# Replacements in a minibinder against a FABP-like protein

The target is a FABP-like protein from Endopterygota.

Target sequence: MSKLVGTYVHEKSENLDQYYSALGVPYIARKMMSFTSPKLTITNDGDTWTITTSTKLRTLKLEFKLGEEYDEDMPGGTLKSTTTVENDSKLVTVSIGPENTKIIRTYEATDDGCVLTLKHDKTGTEGKRYFKKA

Starting binder sequence: GEEFEELTEEEIELLERFVDQFEEDDEEEGVSPEDFEKFLDILKKILKDKKVKGLSEEDLKAIEKFLDWIASGDGIMPKSAIKALKKVVKLLKQ

Structure prediction before any mutation:
């Protein structure tokens, strides 16, 4: 069983404003996003993984199989995404979106939580969300 | 009394202020959590009521995707949502 499986509550963020700015997100939208505090639920059954993100606004569910490219319908467009596991505690999703925008998302288990790292490949800009086990 | 789902003048002005900032990328005016909550309530009313004449299903989907994007914090901003919100402001002020 992966160390990532569990339910997590958002604790803090680091450098997300710069990450979103690198993606061209306007200031007002970045401020709106700073007011959100997602709950993260990760489950796994064989090669099938589910990541559920919940806020007061919405619950979003993502389901995928390791190593298989899938269409990830995101609000700003469909991403071509592939998720792999690097070890017991780490998932890496590489996504290609509109205009060849490449985004790398890494979920990594820690002793008491999970860290989501968001990276814009072209600029190298990273942002992080720190989660604590619920 | 009536079951009232129409936007007030104050709500329309708030929506317009947010929408204008999306295109100007103006950092001069701060965004309070209270104003953000009001903005979200306005969007929810628009989606629930569907009474804004002239909005297409595609416009409504674009607004819903905007809410999904804000909630997820992931991915690429839905530019179509900004266009849909500008259309809402225009329709409400005519």
């Amino acid at each position: 069983m992966s160390k990532l499986v569990g339910t997590y509550v958002h604790e803090k963020s680091e450098n997300l404003d710069q990450y979103y700015s690198a993606l061209g997100v306007p200031y007002i939208a970045r401020k709106m996003m700073s007011f959100t505090s997602p709950k993260l639920t990760i489950t796994n059954d064989g090669d099938t993984w589910t990541i559920t993100t919940s806020t007061k606004l919405r619950t979003l569910k993502l389901e995928f199989k390791l190593g298989e490219e899938y269409d990830e319908d995101m609000p700003g467009g469909t991403l071509k995404s592939t998720t792999t596991v690097e070890n017991d505690s780490k998932l890496v999703t590489v996504s290609i979106g509109p205009e060849n925008t490449k985004i790398i998302r890494t979920y990594e288990a820690t002793d008491d939580g999970c860290v989501l790292t968001l990276k814009h490949d072209k600029t190298g800009t990273e942002g992080k969300r720190y989660f604590k086990k619920a | 009394g009536e079951e009232f789902e129409e936007l007030t003048e104050e709500e329309i002005e708030l929506l317009e202020r947010f929408v204008d900032q999306f295109e100007e990328d103006d950092e001069e005016e701060g965004v309070s959590p209270e104003d953000f909550e009001k903005f979200l309530d306005i969007l929810k009313k628009i989606l629930k009521d569907k009474k804004v004449k002239g909005l297409s299903e595609e416009d409504l989907k674009a607004i819903e995707k905007f809410l999904d994007w804000i909630a997820s914090g992931d991915g690429i901003m839905p530019k179509s949502a900004i266009k849909a919100l500008k259309k809402v402001v225009k329709l409400l002020k005519q």

Every structure and binding effect described here, however plausible, is a computed prediction and not a measurement.

## Design 1: E27N + V31I

Problem: In a binder loop, E27 lies against target Y27 and forms a salt bridge with target R30, while V31 touches target I28, K31 and F35. What follows from E27N + V31I?

Solution: Predicted affinity is essentially unchanged, so the starting binder remains the parent sequence. I31 keeps the valine's partners, while N27 loses the salt bridge and only grazes the tyrosine. That charge pair appears dispensable.

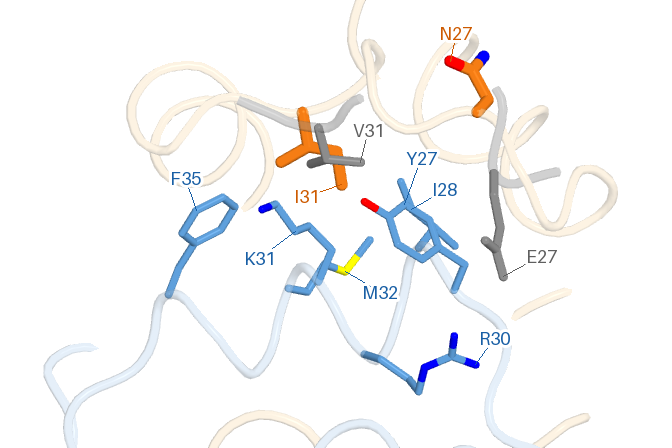
V31I + E27N near target Y27, I28, R30, K31 and F35, with old side chains gray, new ones orange and target residues blue. Only one of the repeated predictions is pictured each time, with dashes for its possible hydrogen bonds; the text goes by what most predictions agree on, which may be fewer bonds.

## Design 2: E27G + E64A + L67T

Problem: E27 meets target Y27 and R30. On binder helix 3, E64 and L67 skim target R58, and L67 also skims target L57. How does E27G + E64A + L67T fare?

Solution: It is about as likely to bind, by the model, and is set aside. G27 has no stable contact, and A64 and T67 stay marginal. The helix positions probably have little to lose in this pose.

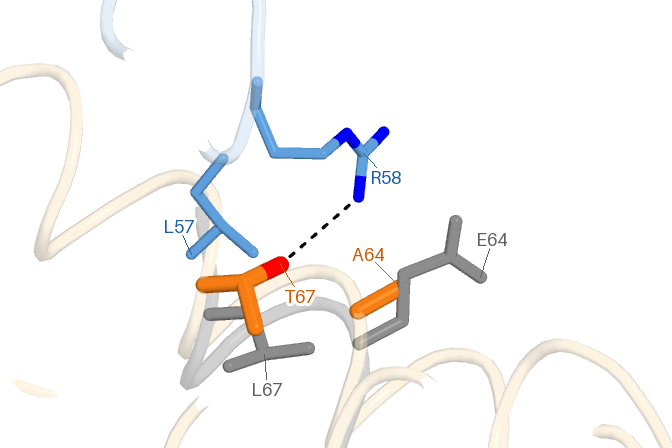
L67T + E64A beside target L57 and R58.

## Design 3: E64Q + K65E

Problem: E64 hardly reaches target R58, and its helix neighbour K65 rests on target P75. Does E64Q + K65E matter?

Solution: The model expects no real effect, and the parent sequence stays. Q64 remains peripheral and E65 still rests on the proline. That contact probably uses the side chain's carbon stem, which survives the charge reversal.

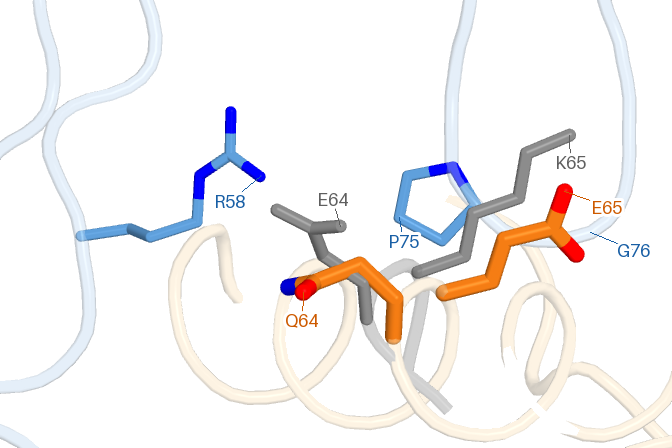
K65E + E64Q with target R58, P75 and G76.

## Design 4: F39D + K65R

Problem: F39, on binder helix 2, touches target M32, and K65 touches target P75. What does F39D + K65R do?

Solution: Predicted affinity holds level, and neither replacement is kept. R65 preserves the proline contact, whereas D39 has no lasting partner. Binder F18, F22, F36 and F66 also cover target M32, which may make one ring expendable.

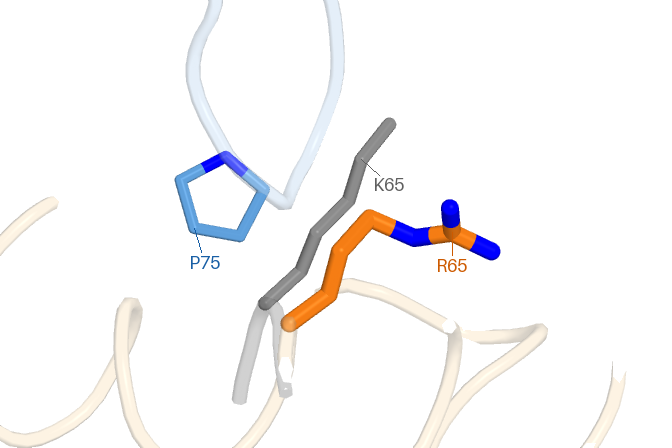
K65R next to target P75.

## Design 5: E27V + D68E

Problem: E27 contacts target Y27 and R30. D68, on helix 3, pairs with target R58 and touches target L60. What comes of E27V + D68E?

Solution: This is a comparable predicted binder, leaving the parent sequence in place. V27 disengages, and E68 lies against target R58 and P75 without a salt bridge. Neither charge pair seems essential here.

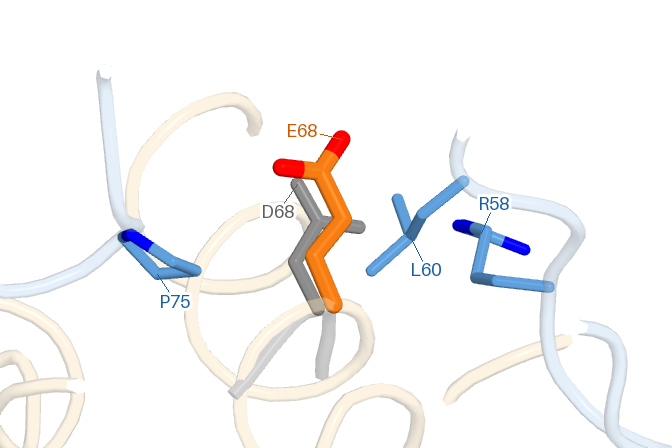
D68E among target R58, L60 and P75.

## Design 6: D26E + G73S

Problem: In the binder's loops, D26 brushes target Y27 and the backbone of G73 hydrogen-bonds to target Y20. What is the effect of D26E + G73S?

Solution: The pair is expected neither to help nor to hurt, and is dropped. E26 stays marginal. S73 retains the hydrogen bond and reaches target R129, suggesting room for a small side chain but little reward.

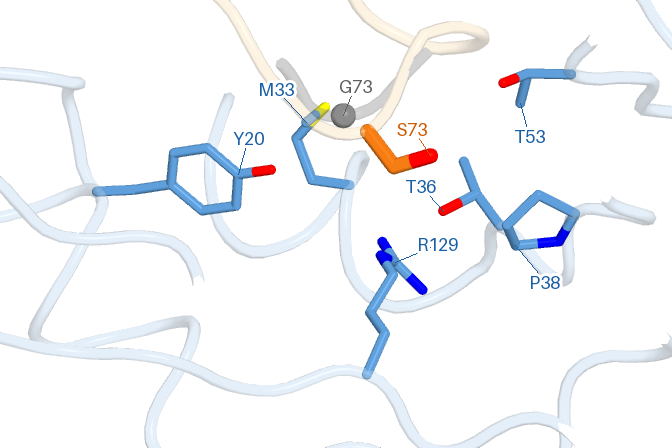
G73S with target Y20, R129 and neighbouring residues.

## Design 7: D25E + L67K

Problem: Loop residue D25 hydrogen-bonds to the backbone of target Y27, while L67 skims target L57 and R58. How does D25E + L67K compare?

Solution: Predicted affinity barely moves, and the parent sequence stands. The longer E25 trades the hydrogen bond for a salt bridge with target R30, and K67 finds no steady partner. One polar contact may compensate for the other.

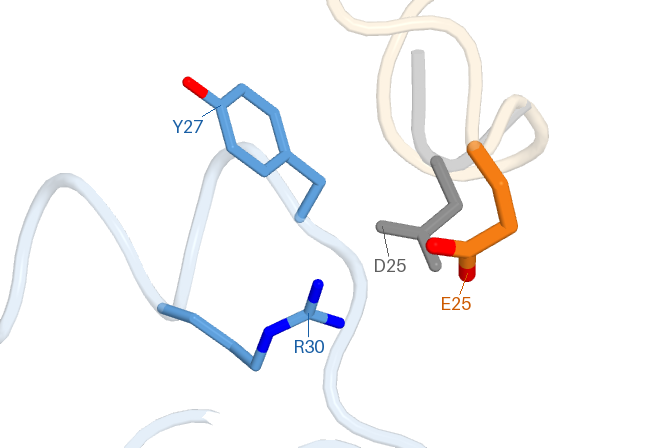
D25E near target Y27 and R30, with the old binder laid onto the new pose.

## Design 8: Q21M + F22H

Problem: On binder helix 1, Q21 touches target I28, and F22 spans target P26, I28, A29 and M32. What happens with Q21M + F22H?

Solution: The model finds binding about equally likely, so nothing carries forward. M21 keeps target I28, and H22 holds only target P26 and I28. A flat ring may preserve enough of the fit, or the methionine may offset a loss.

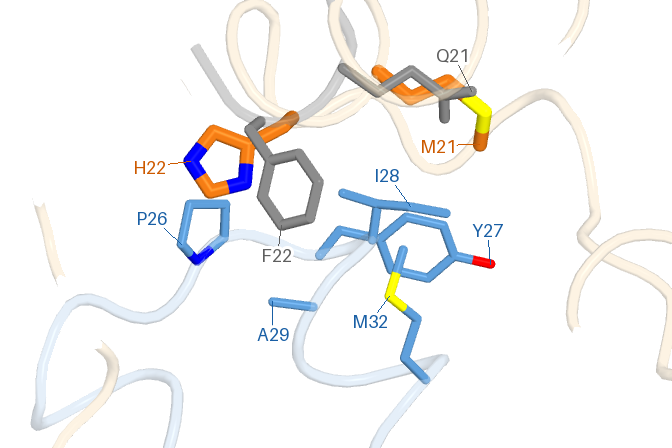
F22H + Q21M against target P26, I28, A29 and M32.

## Design 9: F39M + G75F + I76A

Problem: F39 touches target M32, and loop residue G75 grazes target L23, M74 and I103. I76 touches target T101 and shares a backbone hydrogen bond with target G76. What about F39M + G75F + I76A?

Solution: The result is an equivalent predicted binder and is not retained. M39 keeps its partner, A76 disengages, and F75 settles on target L79 and I103. The new ring may make up for the trimmed isoleucine.

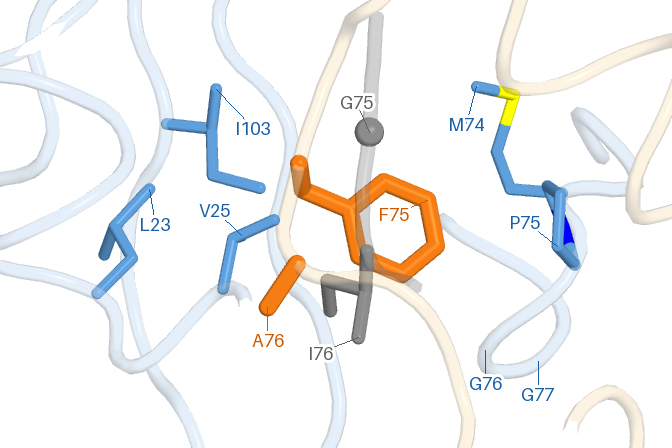
G75F + I76A near target L23, M74, G76 and I103.

## Design 10: D26I + D74S

Problem: D26 brushes target Y27, and loop residue D74 forms a salt bridge with target R105. Does D26I + D74S shift the prediction?

Solution: Predicted affinity stays much the same, and the parent sequence is unchanged. I26 remains marginal, while S74 touches and hydrogen-bonds to the arginine. A small neutral polar group apparently serves as well as the acid.

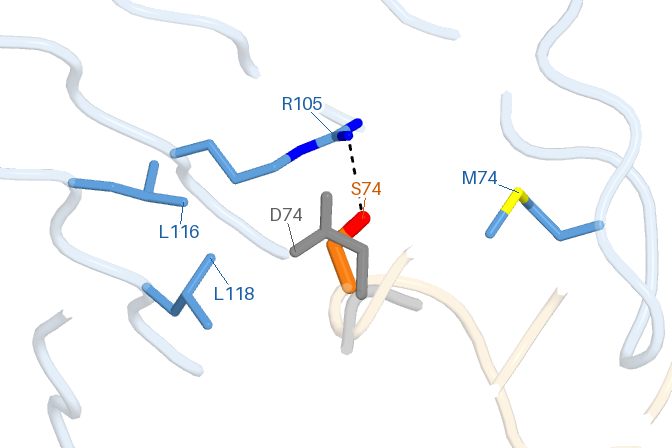
D74S with target M74, R105, L116 and L118.

## Design 11: F18Y + F22R + I70A

Problem: F18 touches target I28 and M32, F22 covers these plus target P26 and A29, and I70 on helix 3 meets target M32 and L57. What follows from F18Y + F22R + I70A?

Solution: Predicted affinity decreases, and the design is discarded. Y18 keeps its partners, but R22 leaves the hydrophobic patch and A70 only grazes the target. Lost nonpolar packing is the likely cost, though the replacements cannot be judged separately.

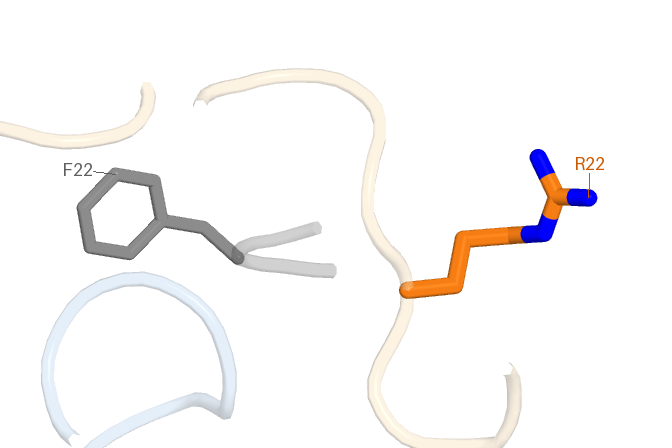
F22R, with the old binder laid onto the new pose and no target residue close enough to draw.

## Design 12: K44W + E64P + W69Q

Problem: K44 on helix 2 skims target L57, E64 skims target R58, and W69 on helix 3 lies against target V25, A29, M33 and P75. How does K44W + E64P + W69Q fare?

Solution: It is less likely to bind, by the model, and is rejected. No reliable pose emerges, so new contacts cannot be read. Glutamine removes a broad hydrophobic surface and proline can disrupt a helix, and either might contribute.

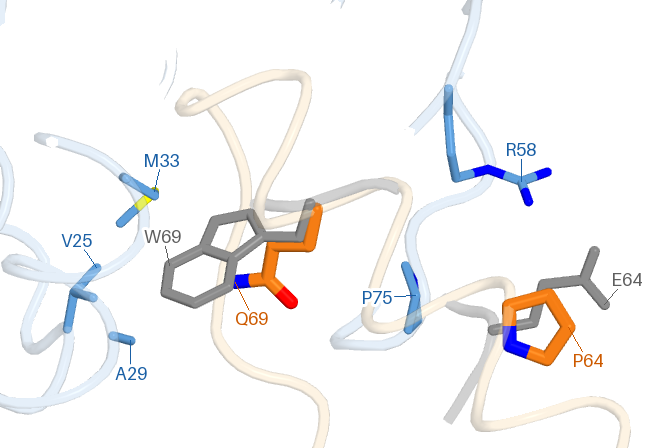
W69Q + E64P with target V25, A29, M33, R58 and P75.

## Design 13: D26L + D68Y

Problem: D26 lies at the edge of target Y27, while D68 pairs with target R58 and touches target L60. What does D26L + D68Y bring?

Solution: No appreciable change is predicted, and the parent sequence stays. L26 is as peripheral as the aspartate. Y68 lies against target R58 and L60, so aromatic packing may substitute for the salt bridge.

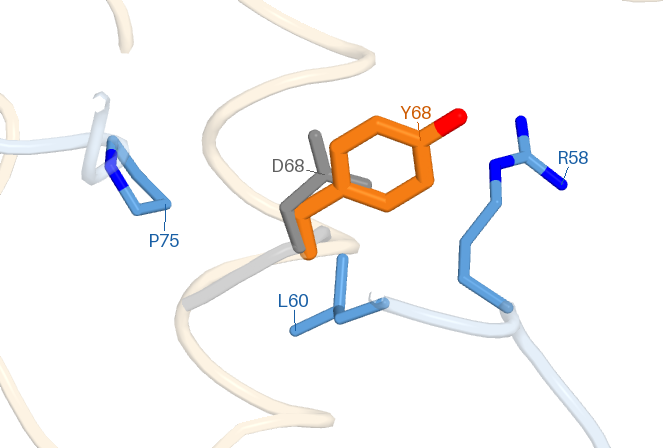
D68Y beside target R58, L60 and P75.

## Design 14: E27P + E29V

Problem: E27 contacts target Y27 and R30, and E29, in the same loop, brushes target Y27. What is the effect of E27P + E29V?

Solution: The pair is expected to help, and this design becomes the parent sequence. P27 keeps the tyrosine contact without the salt bridge, and V29 stays marginal. Binder D74 gains target M74 and loses its pairing with target R105. Since asparagine, glycine and valine at 27 bring no gain in their designs, proline may act by stiffening the loop, although V29 could also contribute.

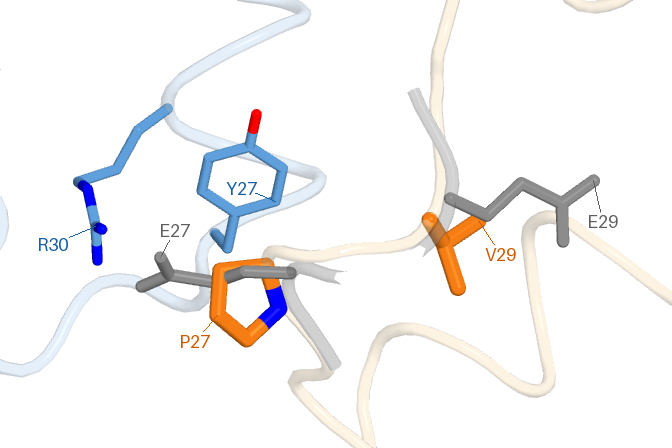
E27P + E29V near target Y27 and R30.

## Design 15: P33E + L67I + I76F

Problem: In this parent sequence, P33 on helix 2 touches target F35, and L67 touches target R58. I76 rests on target G76 and P98, with a backbone hydrogen bond to the glycine. What comes of P33E + L67I + I76F?

Solution: Predicted affinity increases, and all three replacements enter the parent sequence. E33 and I67 keep the same partners, while F76 retains its contacts and adds target L79, T101 and I103. Fuller coverage of this largely nonpolar patch is a plausible cause, though F76 is never tested alone.

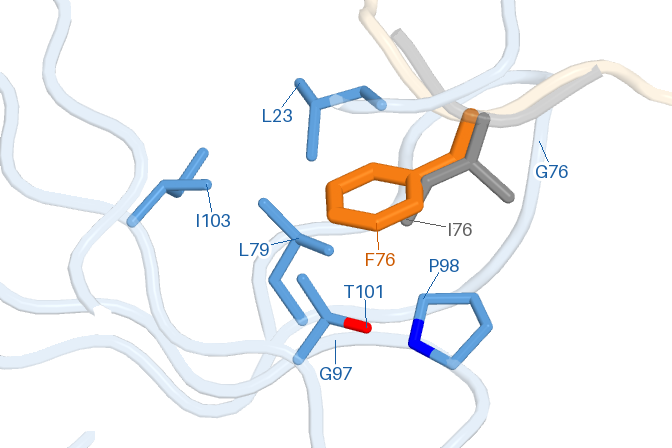
I76F among target L23, G76, L79, P98, T101 and I103.

## Design 16: S32T + A62Y

Problem: Loop residue S32 grazes target F35, and A62 on helix 3 has no stable target contact. Does S32T + A62Y matter?

Solution: It gives a better predicted binder, which becomes the parent sequence. T32 still only grazes the target, Y62 has no steady partner, and binder F76 loses its backbone hydrogen bond. The contacts do not explain the gain.

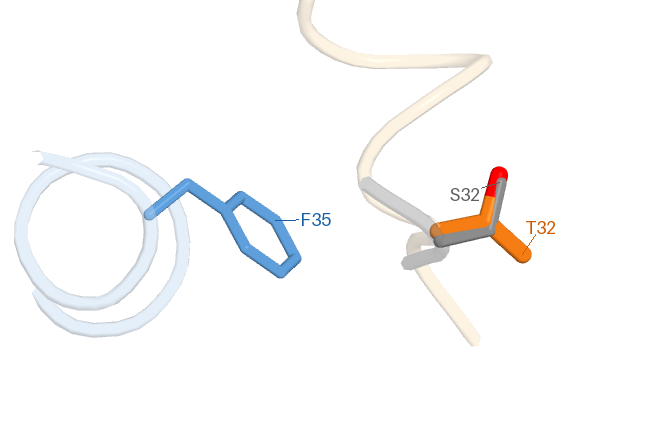
S32T beside target F35.

## Design 17: P27L + E64A

Problem: P27 rests on target Y27, and E64 now forms a salt bridge with target R58. How does P27L + E64A compare?

Solution: Predicted affinity decreases sharply, and the parent sequence is kept. L27 and A64 barely reach their partners. Lost loop rigidity, the lost charge pair or both may be responsible. E64A is tolerated in design 2, but there it has no salt bridge to remove.

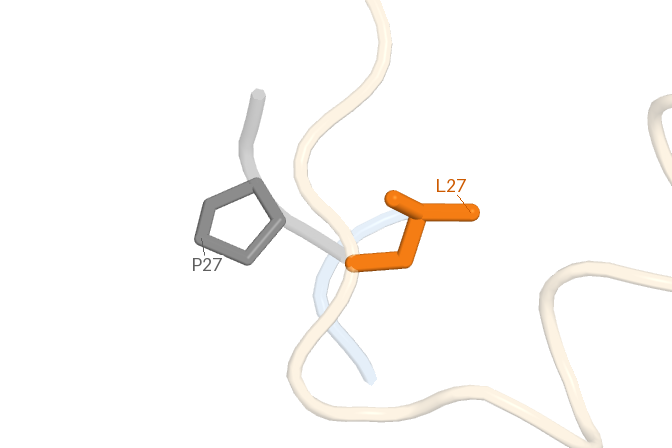
P27L, with the old binder laid onto the new pose and no target residue near enough to show.

## Design 18: F22I + D41E + E64S

Problem: F22 covers target P26, I28 and M32, D41 on helix 2 has no steady partner, and E64 pairs with target R58. What happens with F22I + D41E + E64S?

Solution: The design is far less likely to bind, by the model, and is dropped. I22 keeps only target M32, E41 stays unengaged, and S64 offers the arginine just a hydrogen bond. Branched isoleucine probably fits less well than a flat ring, and the lost salt bridge may add to the cost.

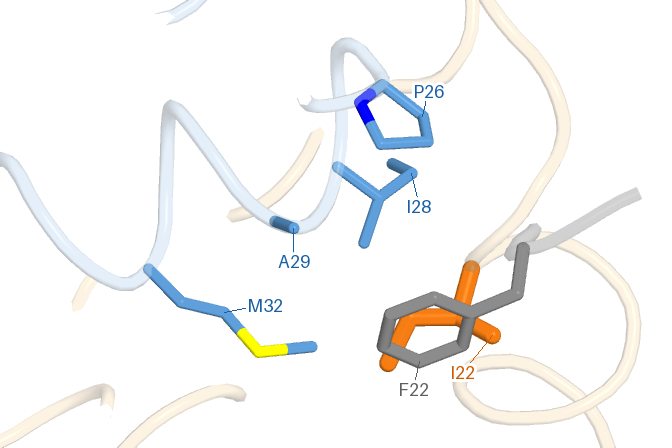
F22I with target P26, I28, A29 and M32.

## Design 19: D68N + W69F + D74R

Problem: D68 pairs with target R58 and touches target P75, and W69 covers target V25, A29, M33 and P75. D74 touches target M74 and P75 and hydrogen-bonds to the backbone of target G76. What follows from D68N + W69F + D74R?

Solution: These replacements are expected to hurt and are not kept. N68 makes a hydrogen bond in place of the salt bridge, and F69 loses target A29. R74 pairs with target E72 but brings positive charge close to target R105. Repulsion and the smaller ring are plausible causes, neither of them isolated.

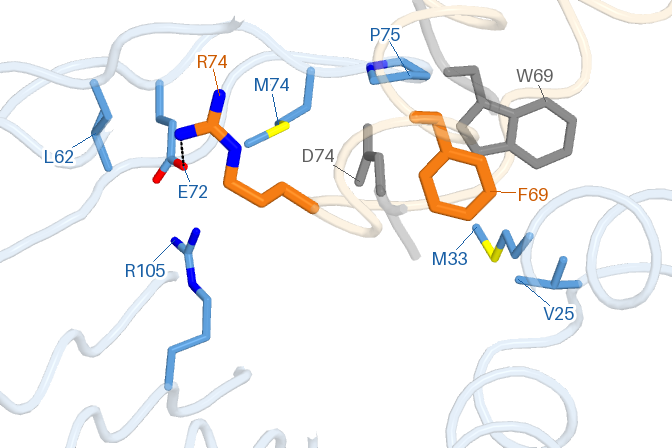
D74R + W69F near target V25, M33, E72, M74, P75 and R105.

## What the predictions favor

Design 16 is the best overall, a far better predicted binder than the start, with a confidently modelled interface. It carries E27P + E29V + S32T + P33E + A62Y + L67I + I76F.

Final binder sequence: GEEFEELTEEEIELLERFVDQFEEDDPEVGVTEEDFEKFLDILKKILKDKKVKGLSEEDLKYIEKFIDWIASGDGFMPKSAIKALKKVVKLLKQ

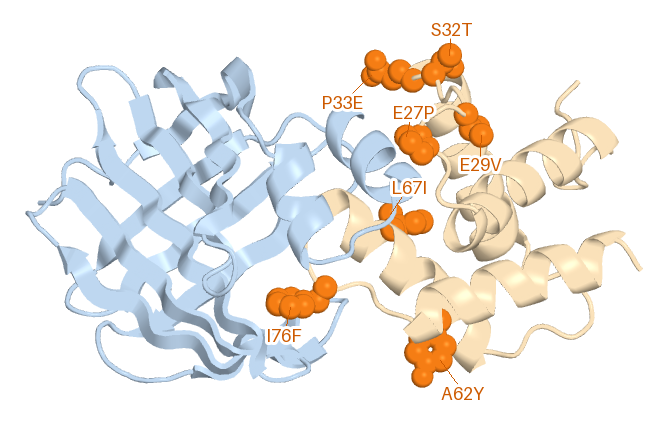
The whole final complex, with the target pale blue, the binder pale orange and side chains that differ from the start as orange spheres.

The predictions favor hydrophobic cover for the target surface formed by V25, P26, I28, A29, M32 and M33. Binder F18, F22, F36, F66, W69 and I70 supply it, with a flat ring apparently preferred at 22 and tryptophan at 69. In the loops, they favor proline at 27 against target Y27, and phenylalanine at 76 against target L23, L79, P98, T101 and I103.

Among polar contacts, the model favors acidic E64 and D68 beside target R58, and a small acidic or polar residue at 74. Binder positions 26, 39 and 65 look tolerant in the starting background.

The changes to avoid are those found in poorer predicted binders: arginine or isoleucine at 22, smaller residues at 69 or 70, positive charge near target R105, and loss of P27 or of the E64 salt bridge once formed. Each comes with other replacements, so its individual cost remains an inference.